Q: The target is immunity protein 50 of a polymorphic toxin system, with this sequence: MGGDWQRLLASPDCLGVLYGEDPPPPDACDLFSVHIDERGNSVTLGFDTRRLPVNLPAEWERKGLNAFEFHLVFTEVTGLRVTGWGAAEAKRVRVSFREGGGFDVVLGAEESGIVFGAAAVRPAGPRAYLASDSP

The starting nanobody, numbered sequentially like the target, is: QVQLQESGGGLVQPGGSLRLSCAASGFTSDNDRMSWVRQAPGEGREWVSSINSDGTRIFYAKSVKGRFTIARDNVKNTLYLLMDSLKSDDTAVYYCAKLELSDNFFDISWGQGTQVTVSS

Folding the sequences together gives this model.
Amino acid sequence: MGGDWQRLLASPDCLGVLYGEDPPPPDACDLFSVHIDERGNSVTLGFDTRRLPVNLPAEWERKGLNAFEFHLVFTEVTGLRVTGWGAAEAKRVRVSFREGGGFDVVLGAEESGIVFGAAAVRPAGPRAYLASDSP
Amino acid sequence: QVQLQESGGGLVQPGGSLRLSCAASGFTSDNDRMSWVRQAPGEGREWVSSINSDGTRIFYAKSVKGRFTIARDNVKNTLYLLMDSLKSDDTAVYYCAKLELSDNFFDISWGQGTQVTVSS
């Protein structure tokens, strides 16, 4: 199911208006946060990427922005299990479409990371910024 | 605050042409990007084409490249999609979208859609 990430992000309801058919692949995105909200029954994943949207507004180009942050808000979460979390788990993000609707999400591995199902997902907080490149 | 109104849809035979329009009213920014998006019956939305504020950057989905032409008239605040060589697979509701930038964030406005039906 490695192509489901691309299909999700390319949706006009997600990042498709920004990226068209070519959103950043999973290995171009750094997962930097996981927020579990019991009251909203949601899990929000925050990502950074150096793959900028391809059809940038002119203001972003004039500012020389080199990084892009976006969040995916998964709602109606089920089966949330946390067995481990750290840098290794953050490097392995998998999102799969369920037949009949909804998503399965694995961060890391099923037995050593975070897993959950969700009925829906939406983007949140998209922004461009200037990140440091100092060696 | 920004209102988008599509028009120009209709029934057309395969191989035919249509021109869609999207009129923007209300407060609009001249720092924007406009897009066409479509949704076939029983399917998710599919991005079709985008054009930047001054018309110098234009992108098309592979499925429509060479057949569709996007254009904008910034005096009339109107976005166009000229569709040639139409196929049954182009049958969909076509939506206009306007992305407006504000301080490194953006907001997207959507129209209500216009139906295009390609049928013998």

A: All structures and outcomes here are computed predictions, and no binding has been measured.

Q: The first trial is F106M in the binder's CDR3, where phenylalanine rests against target L18, W60 and P126. What happens?

A: Predicted binding is about the same, so the start remains the parent, the design that replacements are made on. Methionine meets target L18, P123 and P126, apparently a comparable hydrophobic fit.

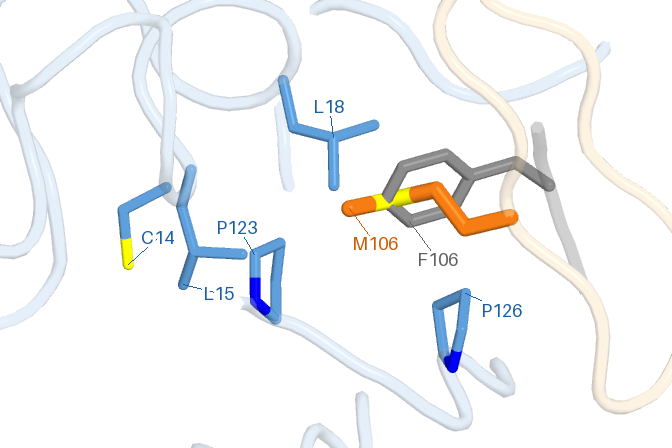
F106M near target L18, P123 and P126, with the old side chain gray, the new one orange and target residues blue. The close-ups each come from a single predicted structure, whose polar contacts are dashed; the description keeps to bonds found in a majority of the models.

Q: What about L99R, at a CDR3 leucine that grazes target L18 and P57?

A: This is expected to be a far weaker binder. It has no reliable modelled pose, but a long, charged side chain plausibly suits this nonpolar spot poorly.

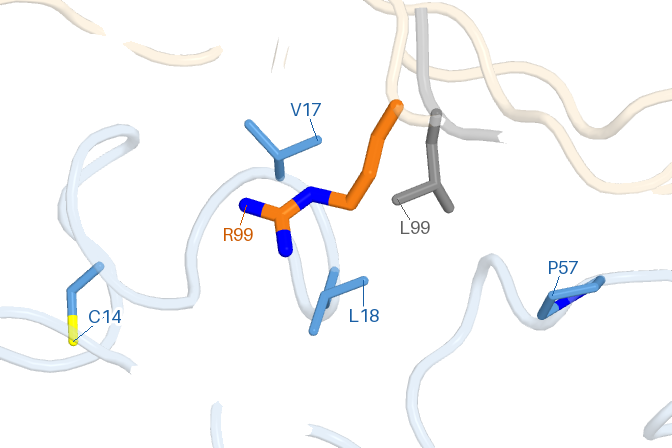
L99R with target V17, L18 and P57.

Q: N104 in CDR3 hydrogen-bonds to target K63. How does N104D fare?

A: Expected affinity hardly moves. Aspartate loses that bond and only brushes target P126 and R127, suggesting the bond contributes little.

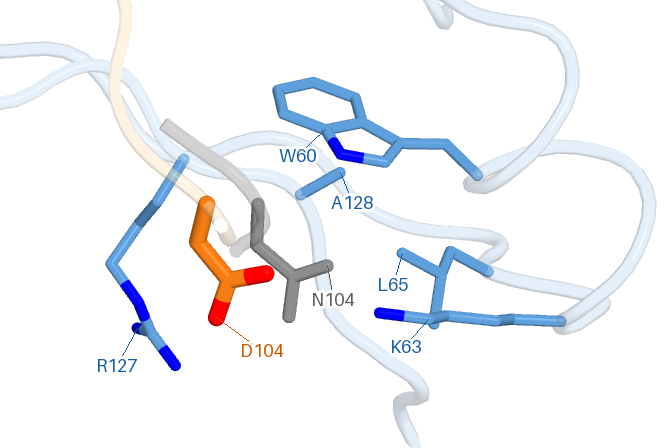
N104D with target K63 and R127.

Q: And I51V in CDR2, where isoleucine just reaches target N55?

A: It is predicted to bind much like the parent. Valine makes no lasting target contact, so the position seems peripheral.

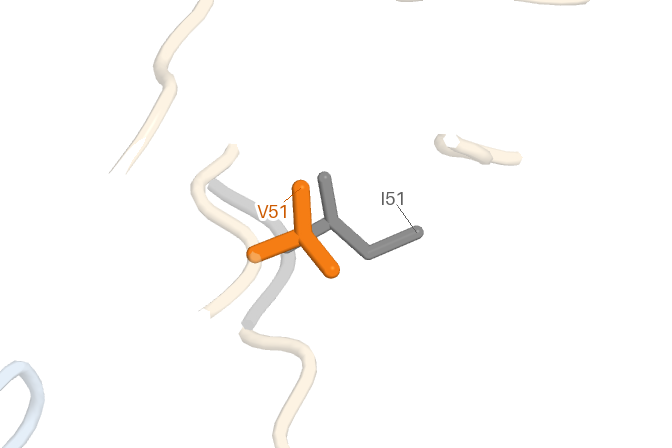
I51V, with no target residue close enough to draw.

Q: What does N104E do to the binder, given the asparagine's bond to target K63?

A: Predicted binding stays level. Glutamate skims target P126, R127 and A128 without forming a salt bridge, which may be why the charge adds nothing.

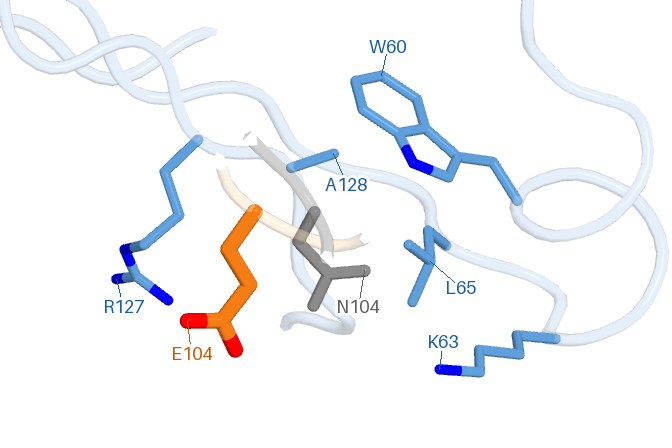
N104E with target K63, R127 and A128.

Q: In CDR1, N31 hydrogen-bonds to target E59. What comes of N31R?

A: No real change in affinity is expected. Arginine forms a salt bridge with target E59, but binder L101 loses contact with that residue, so gains and losses may cancel.

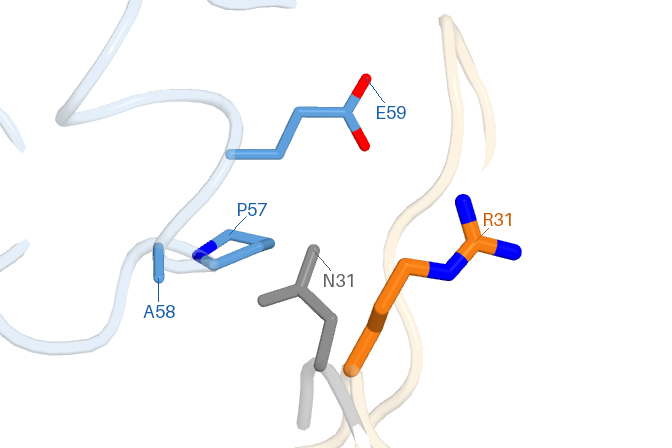
N31R with target P57, A58 and E59.

Q: F105 in CDR3 lies against target R127. What about F105K?

A: This variant is predicted to bind more tightly and becomes the parent. Lysine only grazes target P126, but binder N104 trades its bond to target K63 for a backbone-to-backbone bond with P126. Binder L99 and L101 gain contacts with target V17 and P126, respectively. The benefit probably comes from how the loop settles.

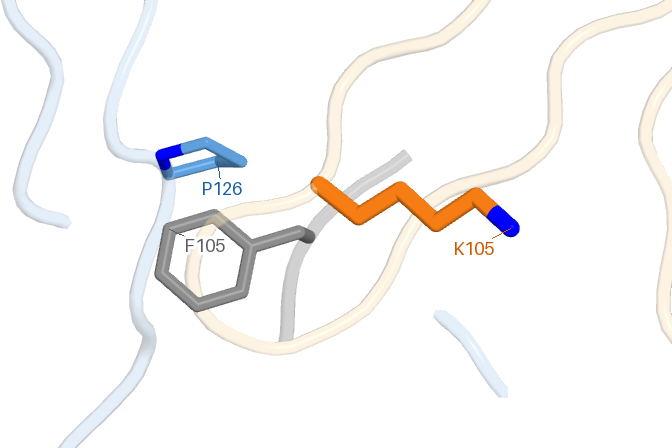
F105K beside target P126.

Q: Next is E100D/F106W in CDR3. E100 has no steady partner, while F106 now contacts target L15, L18, P123 and P126. What is the result?

A: It is expected to be a stronger binder, and both replacements carry forward. D100 also lacks a steady partner, W106 sits against target L15, P123 and P126, and binder R57 gains a bond to the backbone of target L56. The larger ring may fill the patch better, though this trial cannot apportion the credit.

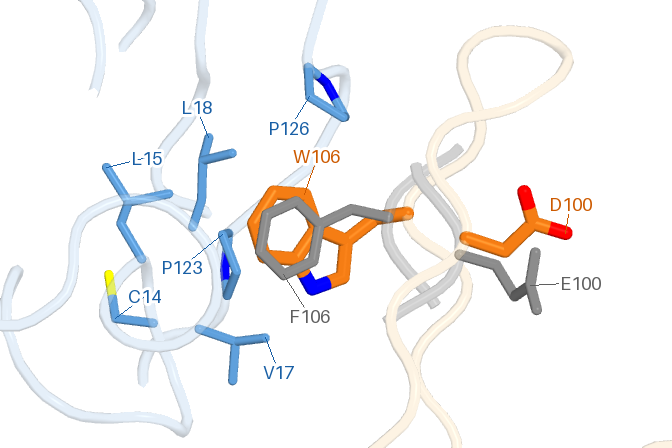
E100D/F106W with target L15, L18, P123 and P126.

Q: R57 in CDR2 has that backbone bond and a salt bridge to target E61, while L101 in CDR3 leans on target P57. How does R57I/L101Y do?

A: The pair is predicted to bind far more weakly. Isoleucine contacts target N55 but loses both polar links, and tyrosine stays on target P57. The missing charge, the added bulk or both could be responsible.

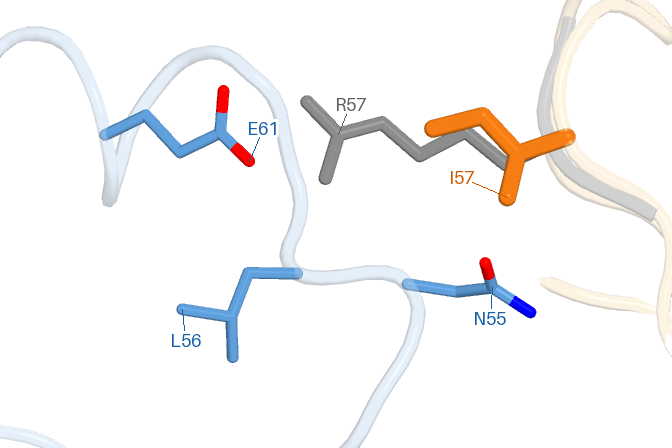
R57I with target N55, L56 and E61.

Q: And F59V/I108F? F59 in CDR2 covers target V54 and N55, and I108 in CDR3 touches target V17.

A: A much weaker binder is expected. Valine keeps only target V54, while phenylalanine still meets target V17. Lost aromatic coverage at 59 or crowding at 108 might explain it, but the two are not separated.

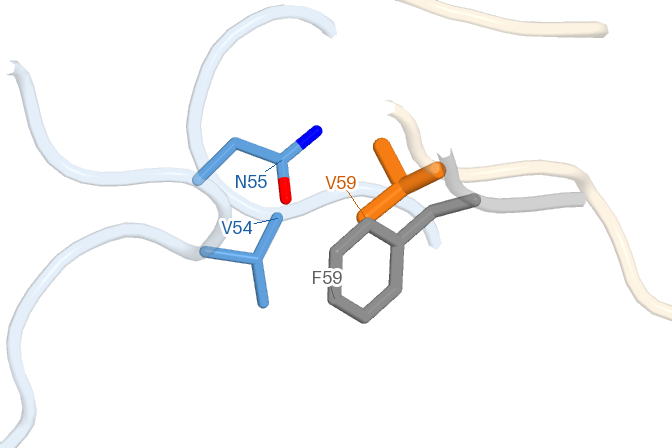
F59V with target V54 and N55.

Q: What if the binder's leucine against target P57 changes alone, as L101N?

A: It is predicted to bind much more weakly, although asparagine keeps that contact and hydrogen-bonds to target W60. Binder W106 loses target L15 and P126, so a polar group here may unsettle the neighbouring hydrophobic fit.

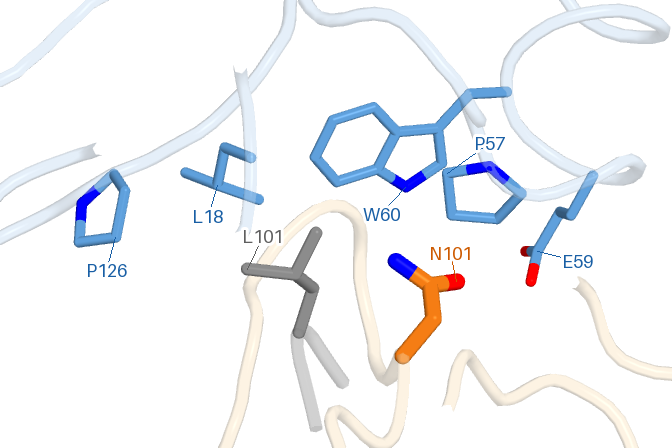
L101N with target P57 and W60.

Q: And L101V, at the same leucine beside target P57?

A: This too is expected to be a far weaker binder. Valine touches target P57 and W60, while binder R57 loses its links to target L56 and E61. Hydrophobicity alone seems insufficient, and leucine's length and shape probably matter.

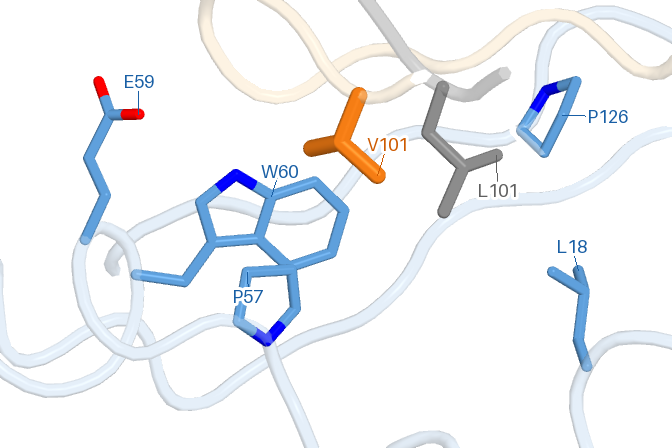
L101V with target L18, P57 and W60.

Q: R57L replaces only the binder arginine that holds target L56 and E61. What follows?

A: The variant is predicted to bind more weakly. Leucine makes just a glancing contact with target N55, and other contacts are unchanged, which points to the lost salt bridge and hydrogen bond.

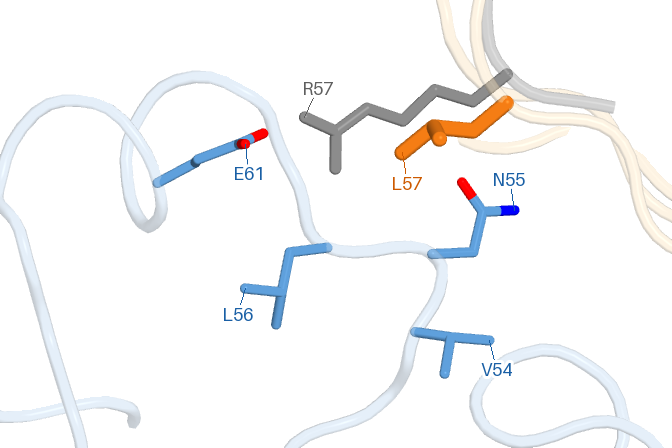
R57L with target N55, L56 and E61.

Q: What about R33I/W106R? R33 in CDR1 hydrogen-bonds to target N55 and the backbones of L18 and N55, and binder W106 contacts target L15, P123 and P126.

A: A weaker binder is expected here. Isoleucine touches target L18, N55 and P57 without those bonds, and R106 retains only target P126. Either loss could account for the decline.

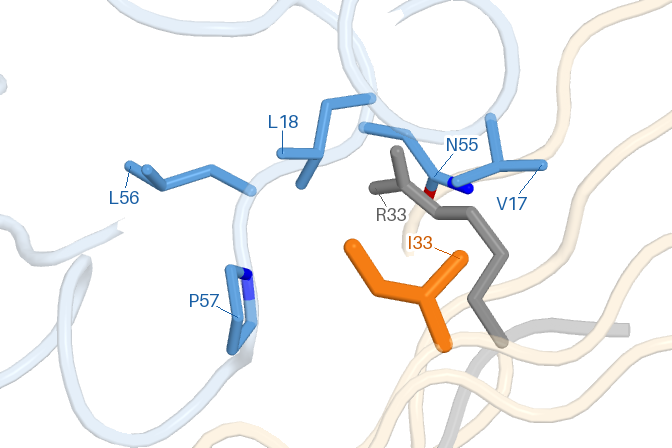
R33I with target L18, N55 and P57.

Q: How does I108Q fare, at the binder isoleucine next to target V17?

A: It is predicted to bind more tightly and becomes the parent. Glutamine keeps target V17 and adds a hydrogen bond to the backbone of target P12, while binder L101 gains target L18 and P126. Its methylenes likely preserve the nonpolar contact while its amide supplies an anchor.

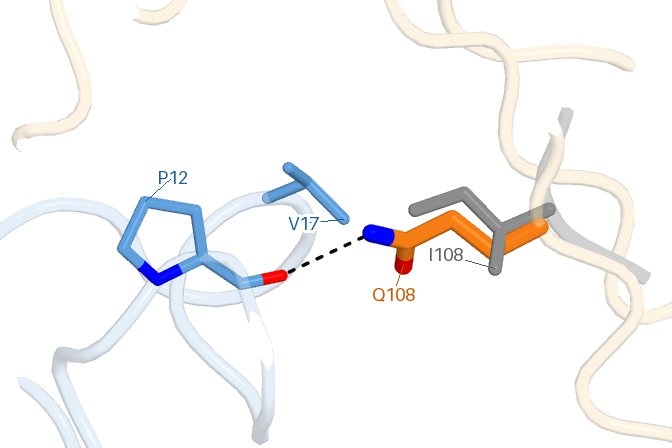
I108Q with target P12 and V17.

Q: With that glutamine engaging target P12 and V17, what does Q108W do?

A: The result is expected to be a far weaker binder. The modelled pose is too uncertain to read contacts from, though tryptophan may simply be too large here.

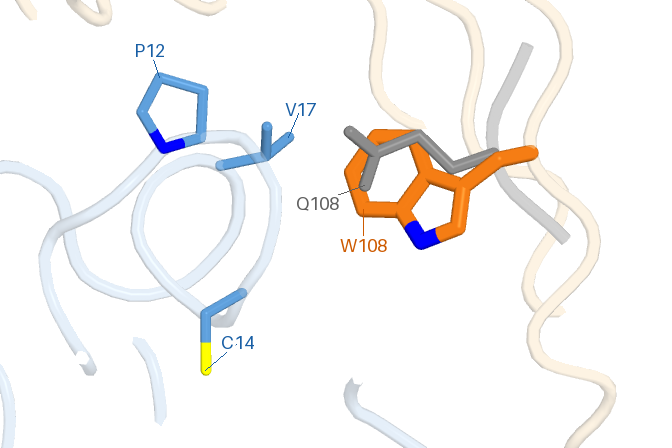
Q108W with target P12, C14 and V17.

Q: Binder N104 now rests against target R127. What does N104D do in this parent?

A: Predicted affinity is essentially unchanged, so asparagine stays. Aspartate lightly touches target G125, P126 and R127, again suggesting a tolerant position.

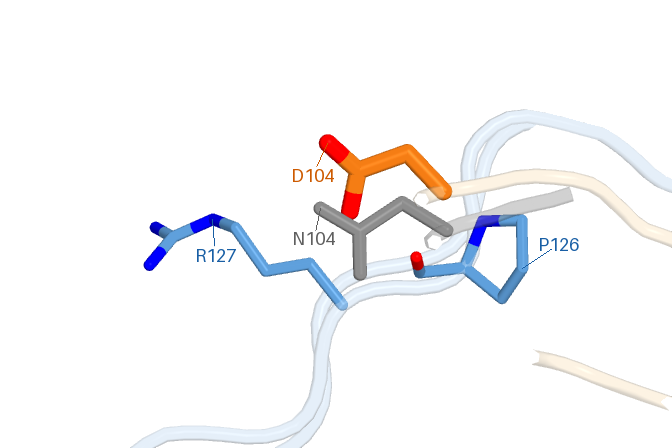
N104D with target P126 and R127.

Q: And W106M, where the binder's tryptophan spans target L15, L18, P123 and P126?

A: It is predicted to bind far more weakly. Methionine loses target L15, and binder R33 and R57 each lose a bond to the target backbone. Since methionine roughly matches phenylalanine in the starting design, this suggests that tryptophan's broad ring matters.

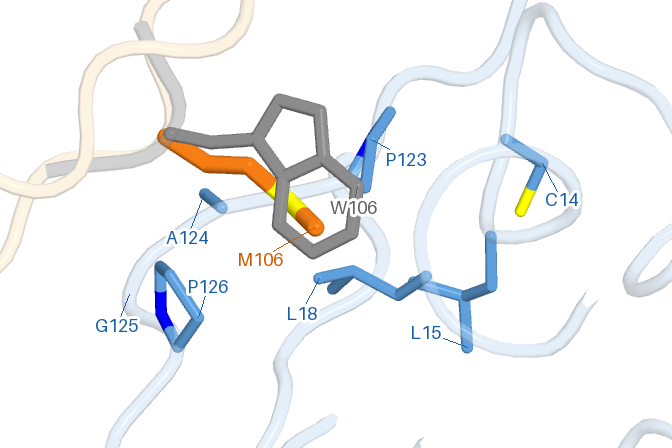
W106M with target L15, L18, P123 and P126.

Q: Which design ranks highest overall?

A: The one carrying E100D/F105K/F106W/I108Q, which is expected to be a much stronger binder than the start and has a confidently predicted interface: QVQLQESGGGLVQPGGSLRLSCAASGFTSDNDRMSWVRQAPGEGREWVSSINSDGTRIFYAKSVKGRFTIARDNVKNTLYLLMDSLKSDDTAVYYCAKLDLSDNKWDQSWGQGTQVTVSS

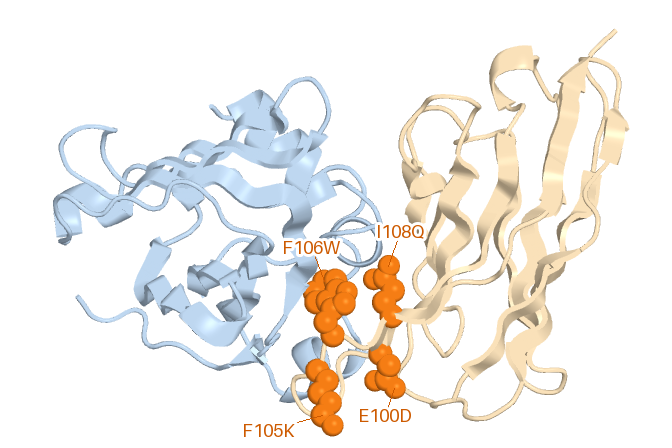
The final complex, with the target pale blue, the binder pale orange and side chains that differ from the start as orange spheres.

Q: What does this target want from a binder?

A: The predictions favor a hydrophobic centre in CDR3, with tryptophan at 106 against target L15, L18, P123 and P126, and leucines at 99 and 101 around target L18. Nearby they favor polar anchors: arginine at 57 for target E61 and the L56 backbone, and glutamine at 108 for the target's P12 backbone. Lysine is preferred to phenylalanine at 105, probably indirectly. Binder R33 and F59, both on target N55, look worth keeping, though they change only in paired trials.

The predictions disfavor arginine at 99, asparagine or valine at 101, leucine at 57, methionine in place of tryptophan at 106, and tryptophan at 108. The replacements tried at binder positions 31, 51 and 104 make little predicted difference.